# Editing a nanobody against ribonuclease P subunit p25

The target was ribonuclease P subunit p25 from Anthozoa: MENYTRLNSRPVVEDPKEPWDIYVGNGSKVKAVISKALKILEESGEKVVLIGFGPTLNKTITCVEIIKRKKQDLHQNNKLFYKKMEDTWVPNQEGLDRLTVTRNVPAIKIVLSKTPLDENEPG

The starting binder was this nanobody: QVQLQESGGGLVQAGGSLRLSCVASGRTSSDDLMVWFRQAPGKERKFVAAIFRRFTLAAESVKGRFTISRDNAKNTVHLQMNSLKPEDTAVYYCHSFDLKSDDEYWGKGTQVTVSS

This is the structural model for those sequences.
């Protein structure tokens, strides 16, 4: 895509969001993610779910490792799946049309729970 | 372009072990996300284990029994499967994803059958 600039990127299918979900984005701060996760667990929450996409996989895994060191006896289920994304590209020069390209982006969903987890549950 | 070749599948009794290998040919790097998936007959393909740089991740159903590792010198990813159960019966697929370019590749799969 040397003659194009990516205008935006959006999922083909939007997933429903739950109160225990924490989406880890490029701008997310590790300390803030950890604090939010611990708050959810301490305020009568049974579980917290950390969700990372593409470049945030490292940050998400790192956050989970730190949370587990700070709160003992958490059960962990991990799911890796691919989310279909739609990118819109605009040309850098006149005479060319916009392009829409689909791609798969790896996503991780890590459930941390005070109680044992059923691996057959959807992540 | 990358090509992935799985090997090491076969028939094994419950409680046994197998070591799967995935050899990558072509350009690879330690920055690739390498994943093992499995698909039982009539079921969706499910995540088994992943390795990315120094981090590893495993599905809860295989935690403590399966270990993923990478030999960068040989461009090979391994899945050591211990304490195998009939529920582990599936075709195991190797998958490579370059997080920078979004290029992805799949192997053709290797059959693992665990008898009781």
């Amino acid at each position: 895509m040397e003659n194009y600039t990516r205008l935006n990127s959006r999922p083909v299918v939007e997933d429903p969001k739950e109160p225990w979900d924490i989406y880890v984005g490029n701008g997310s701060k590790v300390k803030a993610v950890i604090s939010k996760a611990l708050k959810i667990l301490e305020e009568s929450g049974e579980k917290v779910v950390l969700i990372g996409f593409g470049p945030t996989l490292n940050k998400t895994i790192t956050c989970v490792e730190i949370i587990k060191r700070k709160k003992q006896d958490l059960h962990q289920n991990n799911k890796l799946f691919y989310k279909k994304m739609e990118d819109t590209w605009v040309p850098n020069q006149e005479g060319l049309d916009r392009l829409t390209v689909t791609r798969n982006v790896p996503a991780i969903k890590i459930v941390l729970s005070k109680t044992p987890l059923d691996e057959n549950e959807p992540g | 372009q990358v090509q992935l070749q799985e090997s090491g599948g076969g028939l094994v009794q419950a409680g046994g072990s197998l070591r799967l290998s995935c050899v990558a040919s072509g350009r690879t790097s330690s920055d690739d996300l390498m994943v093992w998936f499995r698909q039982a007959p009539g079921k969706e393909r499910k995540f088994v284990a992943a390795i990315f740089r120094r981090f590893t991740l495993a599905a809860e159903s295989v935690k403590g029994r399966f270990t993923i590792s990478r030999d960068n010198a040989k461009n090979t990813v391994h899945l050591q499967m211990n304490s195998l159960k009939p529920e582990d019966t599936a075709v195991y697929y190797c998958h490579s994803f370059d997080l920078k370019s979004d290029d992805e590749y799949w192997g053709k799969g290797t059959q693992v059958t665990v008898s009781s």

The site spanned a target helix bearing Asn58, Ile61 and Glu65, strands bearing Asn78, Leu80, Tyr82, Arg103 and Pro106, and a loop at Gly54. Numbering is sequential along each chain, without an antibody scheme.

All structures and binding changes were predicted by computation, and none was measured. Each step edited the best binder so far, called the reference. Edited residues belong to the binder, and their contact partners to the target.

## Step 1: Glu31, Leu52 and Gln55

Glutamate went in place of Asp31 in CDR1, with leucine in place of Phe52 and glutamine in place of Phe55 in CDR2. Asp31 had no stable partner, both rings touched Asn58, and Phe55 also reached Ile61 and Glu65.

The predicted affinity exceeded that of the starting design, and this variant became the reference. Glu31 remained free, Leu52 kept Asn58, and Gln55 hydrogen-bonded to Asn58 and Thr62 while touching Ile61. An amide may suit this partly polar helix, though the edits were not separated.

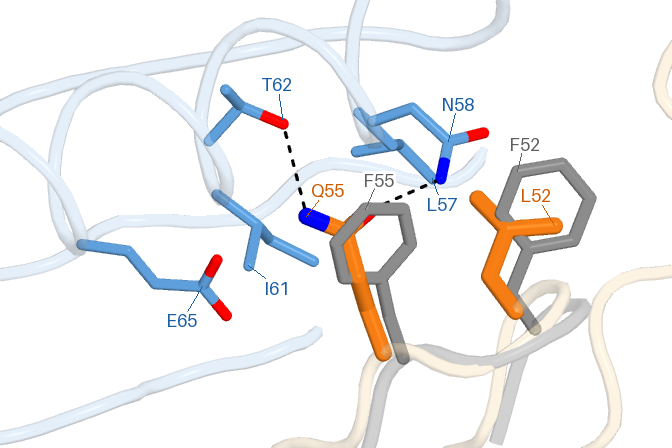
Gln55 and Leu52 near target Asn58, Ile61 and Thr62, with old side chains gray, new ones orange and target residues blue. These views use one predicted model apiece and draw its polar contacts as dashes; the discussion ignores those that don't recur across predictions.

## Step 2: Tyr52 and Tyr97

Tyrosine went in place of both Leu52, which touched Asn58, and Phe97 in CDR3, which lay against Tyr82 and Pro106.

Built from the reference, this variant was predicted to be much the weaker binder. No reliable pose emerged, so neither tyrosine could be singled out.

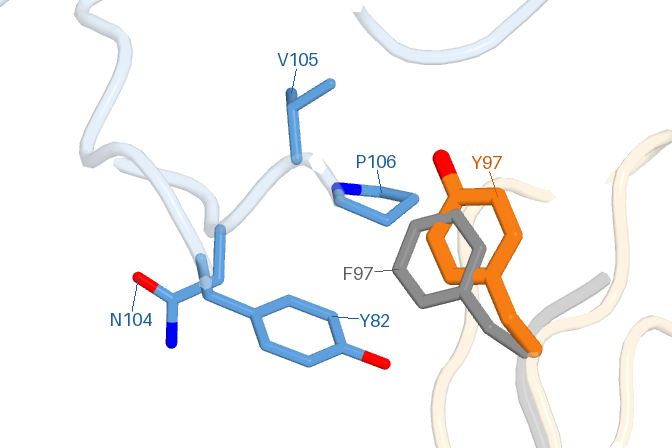
Tyr97 overlaid on the reference pose, near target Tyr82 and Pro106.

## Step 3: Met57

Methionine went in place of the binder's Leu57, a CDR2 residue resting on Asn78, Ile108 and Ile110.

Under this edit, computed affinity went up, and Met57 was kept. It lay across Asn78, Lys79, Leu80 and Ile108. The binder shifted, bringing its Glu31 to Asn58 and its Leu52 to the target's Leu57, while Gln55 lost its bond to Thr62. Relief from leucine's particular shape may have allowed a better overall fit.

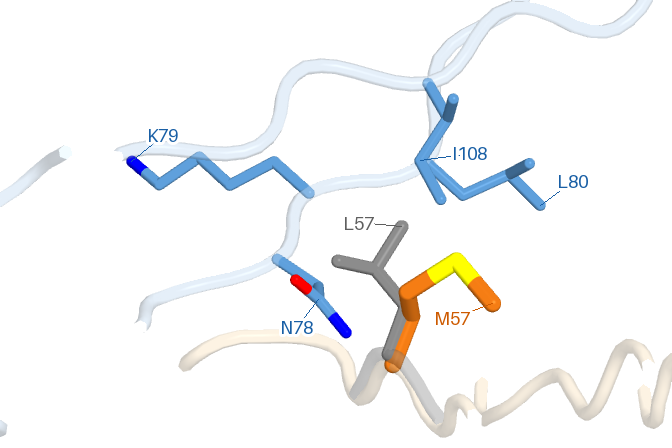
Met57 near target Asn78, Lys79, Leu80 and Ile108, with the old binder overlaid on the new pose.

## Step 4: Ser55

Serine went in place of Gln55, which by now touched Ile61 and hydrogen-bonded to Gln76 and Asn78.

The variant probably bound far less strongly, according to the prediction. Ser55 only grazed Ile61 and Asn78, the pose moved, and the binder's Thr56 lost a backbone bond to Asn78. Serine was likely too short to bridge helix and strand.

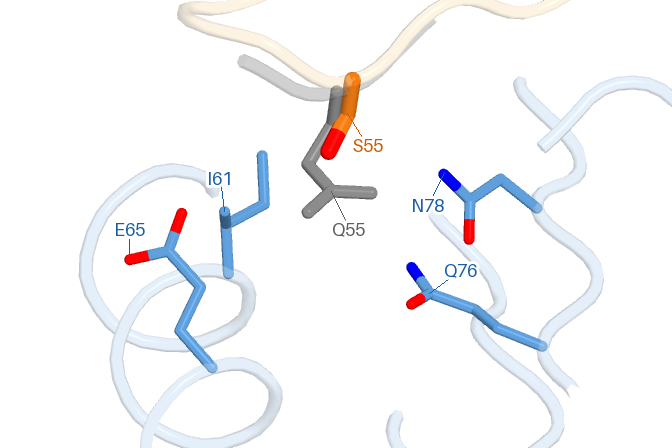
Ser55 near target Ile61, Gln76 and Asn78.

## Step 5: Met50, Trp97 and Val102

Methionine went in place of Ala50 in CDR2, tryptophan in place of Phe97, and valine in place of Asp102 in CDR3. The old residues respectively skimmed Leu80, touched Pro106 and formed a salt bridge with Arg103.

The modelled affinity trailed far behind that of the reference. Met50 pressed on Leu80 and Trp97 on Tyr82, Val105 and Pro106, but Val102 had no partner and Met57 lost Ile108. The missing salt bridge or the added bulk could have been responsible.

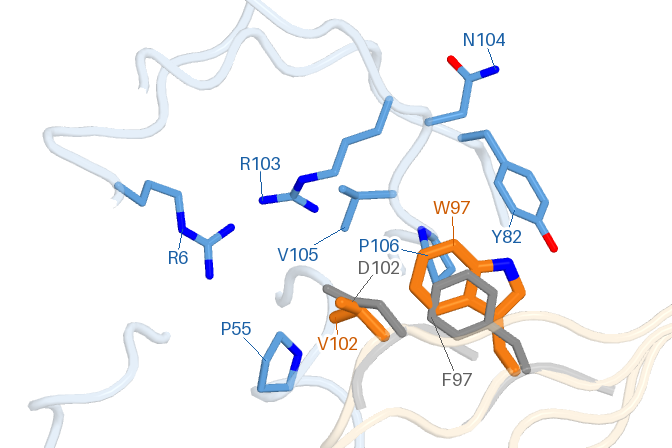
Trp97 and Val102 near target Tyr82, Arg103, Val105 and Pro106.

## Step 6: Thr50, His52 and Thr54

Threonine went in place of Ala50, histidine in place of Leu52, and threonine in place of Arg54, all in CDR2. Ala50 had skimmed Leu80, Leu52 had touched the target's Leu57 and Ile61, and Arg54 had paired with Glu65.

This variant was expected to be a far weaker binder than the reference. Its placement was uncertain. Polar groups near hydrophobic residues and the removal of a charge pair were both plausible causes.

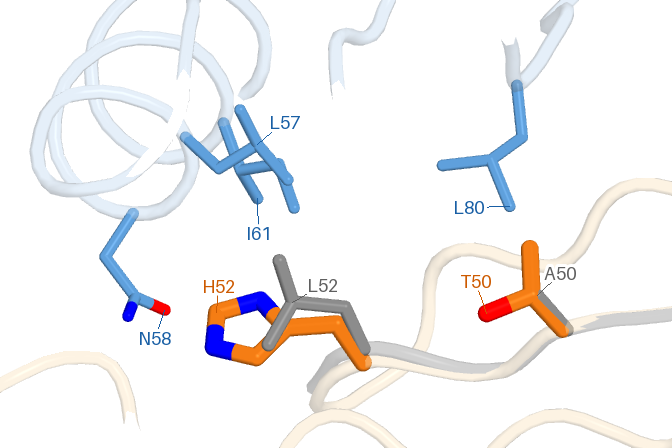
His52 and Thr50 overlaid on the reference pose, near target Leu57, Ile61 and Leu80.

## Step 7: Tyr97 and Thr99

Tyrosine went in place of Phe97, which touched Pro106, and threonine in place of Leu99, its CDR3 neighbor against the target's Gly54 and Leu57.

With these edits, predicted affinity rose, and both were carried forward. Tyr97 covered the target's Gly54, Leu57 and Pro106, while Thr99 kept Leu57 and hydrogen-bonded to Asn58. A smaller residue at 99 may have made room for the ring. The result also cast suspicion on Tyr52 in step 2.

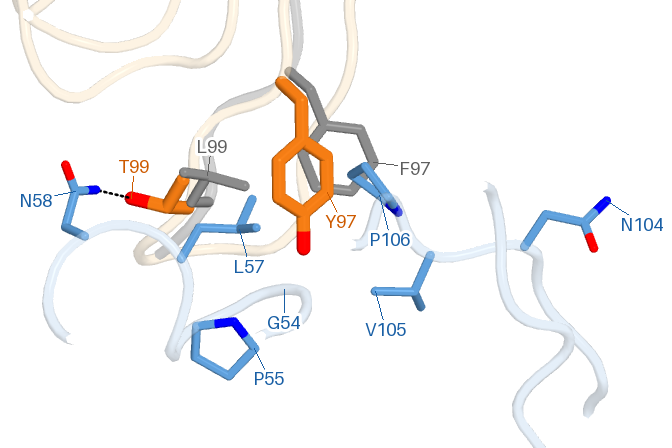
Thr99 and Tyr97 near target Gly54, Leu57, Asn58 and Pro106.

## Step 8: Ser31 and Gln52

Serine went in place of Glu31, which touched Asn58 and made a backbone hydrogen bond with it. Glutamine went in place of Leu52, which rested on the target's Leu57 and Ile61.

The calculation suggested much weaker binding. It gave no dependable pose, though an amide seemed a poor match for leucine's hydrophobic partners.

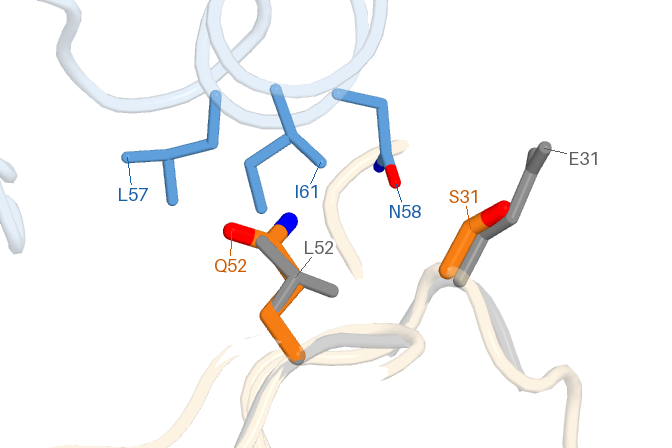
Gln52 and Ser31 overlaid on the reference pose, near target Leu57, Asn58 and Ile61.

## Step 9: Thr57

Threonine went in place of Met57, which spanned Asn78, Lys79, Leu80 and Ile108.

The predicted affinity roughly equaled that of the reference, and methionine stayed. Thr57 touched Asn78 and Leu80 and hydrogen-bonded to the Asn78 backbone, perhaps making up for its shorter reach.

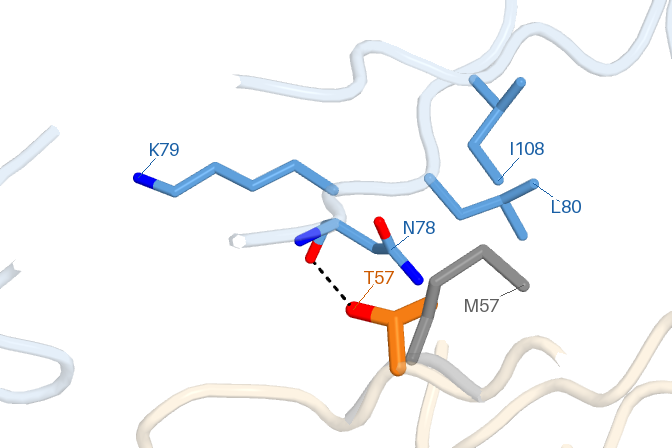
Thr57 near target Asn78, Lys79, Leu80 and Ile108.

## Step 10: Thr97

Threonine went in place of Tyr97, whose ring met the target's Gly54, Leu57 and Pro106.

This variant was modelled as by far the weaker binder, and it could not be placed reliably. Threonine retains a hydroxyl, so the broad ring was probably what it lacked.

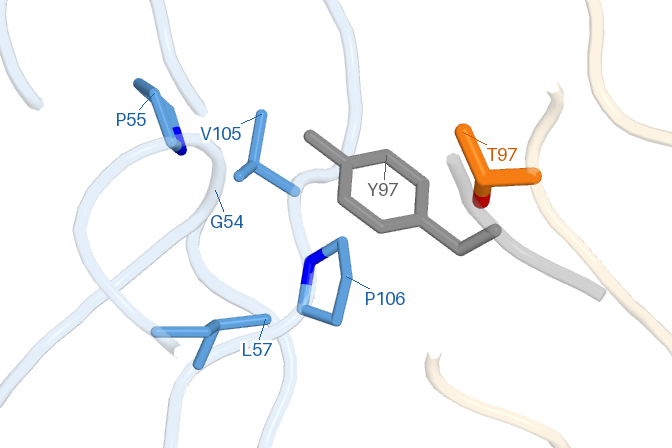
Thr97 overlaid on the reference pose, near target Gly54, Leu57 and Pro106.

## Step 11: Ile33 and Phe97

Isoleucine went in place of Leu33, which touched Leu80 and Pro106 from CDR1. Phenylalanine went in place of Tyr97, which lay on the target's Gly54, Leu57 and Pro106.

Under these edits, computed affinity fell sharply, with no trustworthy pose. Earlier references had accommodated Phe97, so isoleucine's different branching was a suspect, but the hydroxyl might also have mattered.

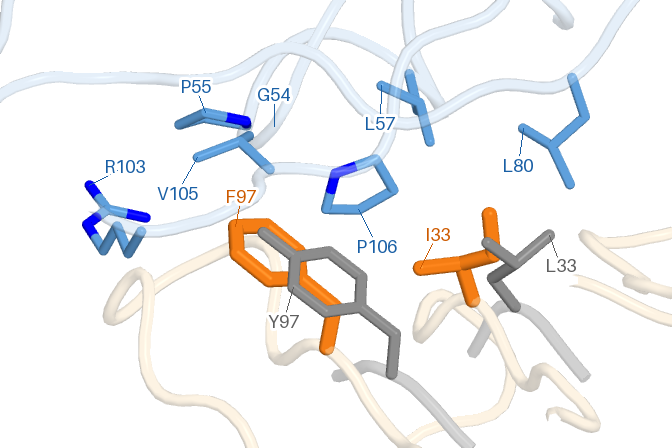
Phe97 and Ile33 near target Gly54, Leu57, Leu80 and Pro106.

## Step 12: Tyr53

Tyrosine went in place of Arg53 in CDR2, which leaned on Ile61, hydrogen-bonded to Thr62 and formed a salt bridge with Glu65.

The variant was predicted to bind far less strongly. Tyr53 kept only Ile61, and a new bond from the binder's Gln55 to Glu65 apparently did not replace arginine's charge pairing and hydrogen bonding.

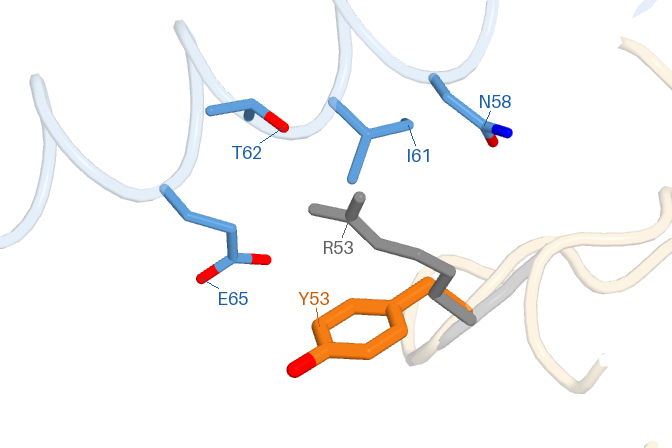
Tyr53 near target Ile61, Thr62 and Glu65.

## Step 13: Glu102

Glutamate went in place of Asp102, which by then formed salt bridges with Arg6 and Arg103.

The predicted affinity surpassed that of the reference, and the edit was retained. Glu102 preserved those bridges and also touched Pro55. Its extra methylene probably added packing while keeping the charge near the arginines.

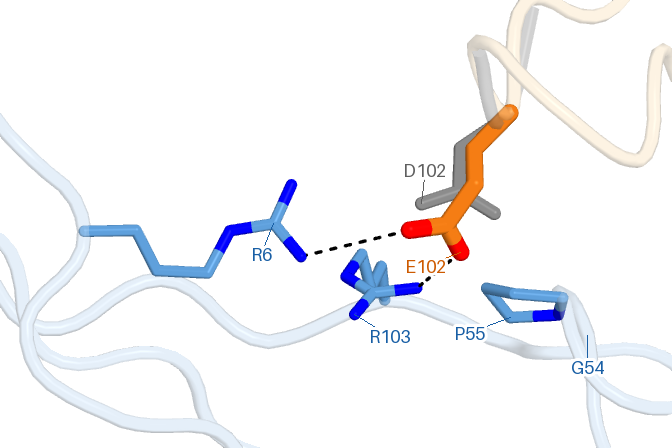
Glu102 near target Arg6, Pro55 and Arg103.

## Step 14: Gln52

Glutamine went in place of Leu52, this time alone. The leucine had sat against the target's Leu57 and Ile61.

This variant was computed to be much weaker than the reference. Gln52 hydrogen-bonded to Asn58 and kept Ile61 but lost the target's Leu57. Hydrophobic packing seemed worth more here than a hydrogen bond, consistent with steps 2, 6 and 8.

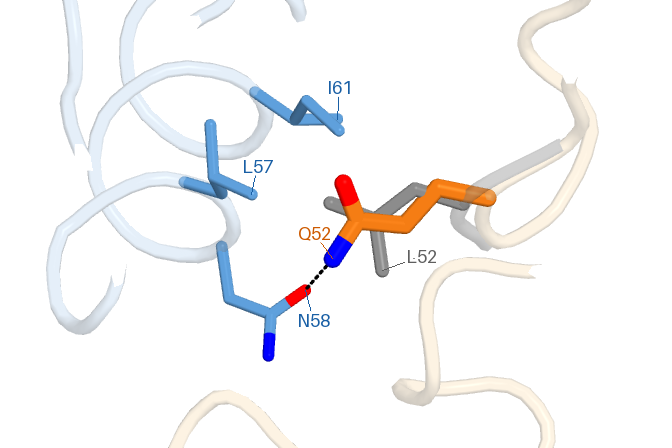
Gln52 near target Leu57, Asn58 and Ile61.

## Step 15: Thr31

Threonine went in place of Glu31, which had packing and a backbone hydrogen bond with Asn58.

Under this edit, predicted affinity held about steady, and the reference stood. Thr31 made the same contacts, suggesting that glutamate's charge contributed little.

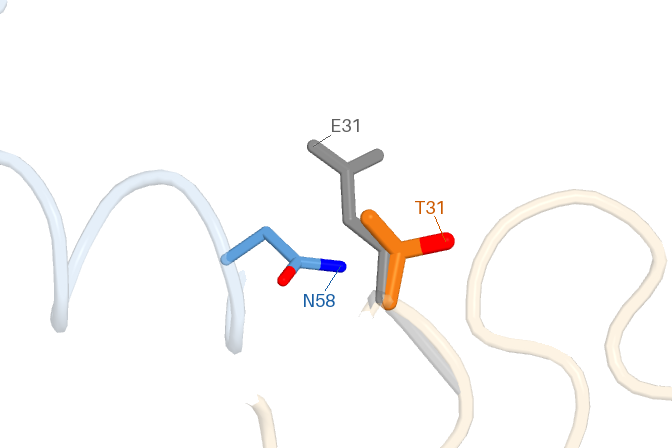
Thr31 beside target Asn58.

## Step 16: His54, Ser97 and Leu102

Histidine went in place of Arg54, serine in place of Tyr97, and leucine in place of Glu102. Arg54 had only brushed Glu65, Tyr97 had covered Gly54 and Pro106, and Glu102 had engaged Arg6, Arg103 and Pro55.

The model indicated far weaker binding. The binder moved, leaving His54 without a partner, Ser97 bonded to Gln76 and Leu102 against Lys68. Losing both the ring and the acid likely unmoored CDR3.

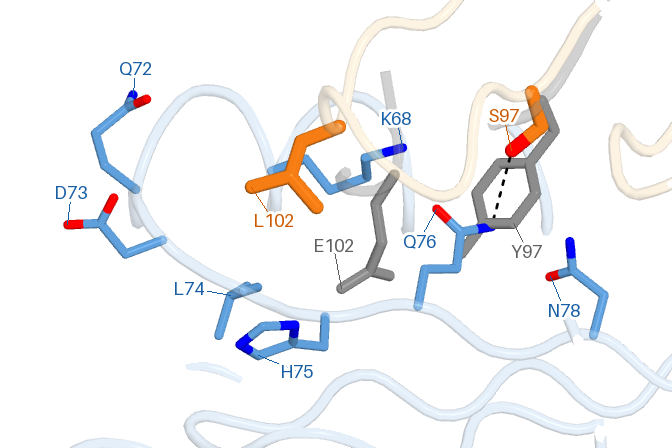
Leu102 and Ser97 near target Lys68 and Gln76, with the old binder overlaid on the new pose.

## Step 17: Ala99

Alanine went in place of Thr99, which touched the target's Leu57 and hydrogen-bonded to Asn58.

The expected affinity about matched that of the reference, so threonine remained. Ala99 made only faint contact with Gly54, Pro55 and Asn58, implying that the hydrogen bond was dispensable.

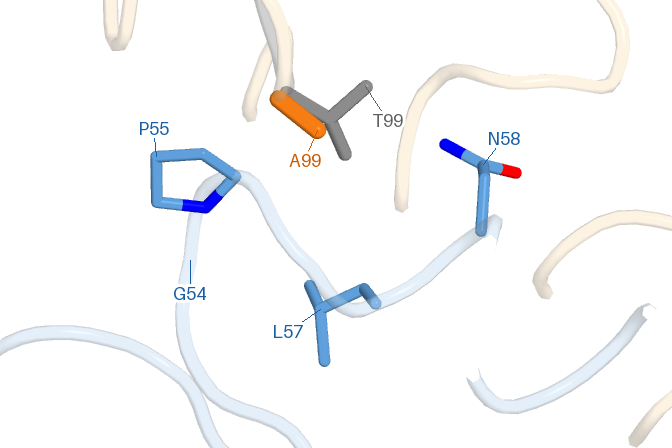
Ala99 near target Gly54, Pro55, Leu57 and Asn58.

## Step 18: Gln50 and Phe57

Glutamine went in place of Ala50, which skimmed Leu80, and phenylalanine in place of Met57, which spanned Asn78, Lys79, Leu80 and Ile108.

This variant was predicted to be much the weaker binder. Gln50 pressed on Leu80, and Phe57 added Ile110 to methionine's contacts, but the binder's Leu33 and Val35 both lost Leu80. Either larger side chain may have crowded them away.

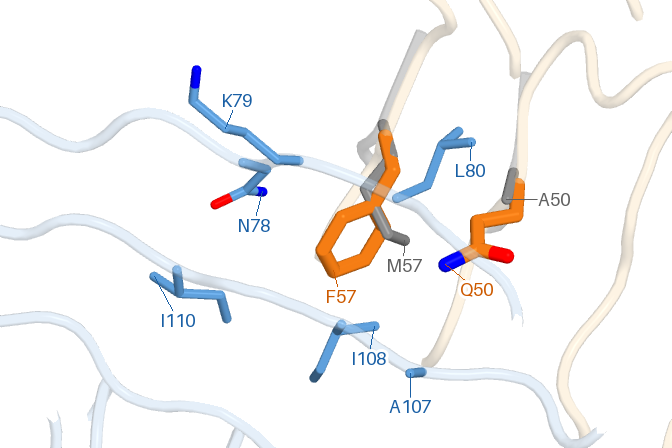
Phe57 and Gln50 near target Asn78, Leu80, Ile108 and Ile110.

## Step 19: Leu97

Leucine went in place of Tyr97, which lay on Gly54 and Pro106.

Under this edit, modelled affinity dropped steeply. Leu97 reached only Pro106, and the binder's Leu33 and Val35 again parted from Leu80. Hydrophobicity alone apparently could not replace the ring.

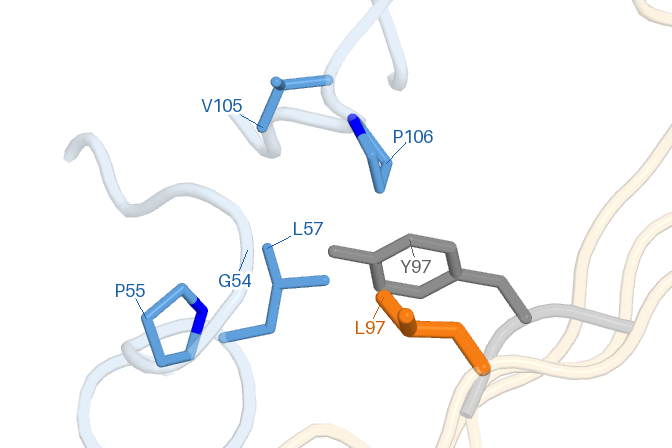
Leu97 near target Gly54, Leu57 and Pro106.

## The final design

The best design came from step 13 and carried Glu31, Leu52, Gln55, Met57, Tyr97, Thr99 and Glu102. It had a confidently modelled interface and was predicted to bind far better than the start.

Its sequence was: QVQLQESGGGLVQAGGSLRLSCVASGRTSSEDLMVWFRQAPGKERKFVAAILRRQTMAAESVKGRFTISRDNAKNTVHLQMNSLKPEDTAVYYCHSYDTKSEDEYWGKGTQVTVSS

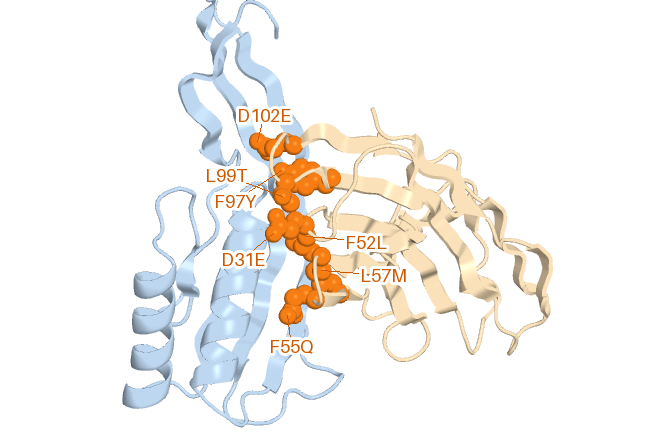
The whole final complex, with the target pale blue, the binder pale orange and side chains that differ from the start as orange spheres.

## What this target wants from a binder

Along the target helix, the predictions favored hydrophobic leucine at binder position 52 against Leu57 and Ile61, arginine at 53 facing Thr62 and Glu65, and a long polar glutamine at 55 reaching across to Gln76 and Asn78. In CDR3, they favored tyrosine at 97 over Gly54 and Pro106, and glutamate at 102 for Arg6 and Arg103.

The target's Leu80 was covered by the binder's Leu33, Val35, Phe47 and Met57, with Phe37 on neighboring Tyr82. There was latitude for threonine at binder positions 31 and 57, and for alanine at 99.

The predictions argued against a polar residue at 52, a short one at 55, a non-aromatic one at 97, and loss of the charge at 53. Enlarging Ala50 or removing the acid at 102 also looked unfavorable, although those edits were only tried alongside others.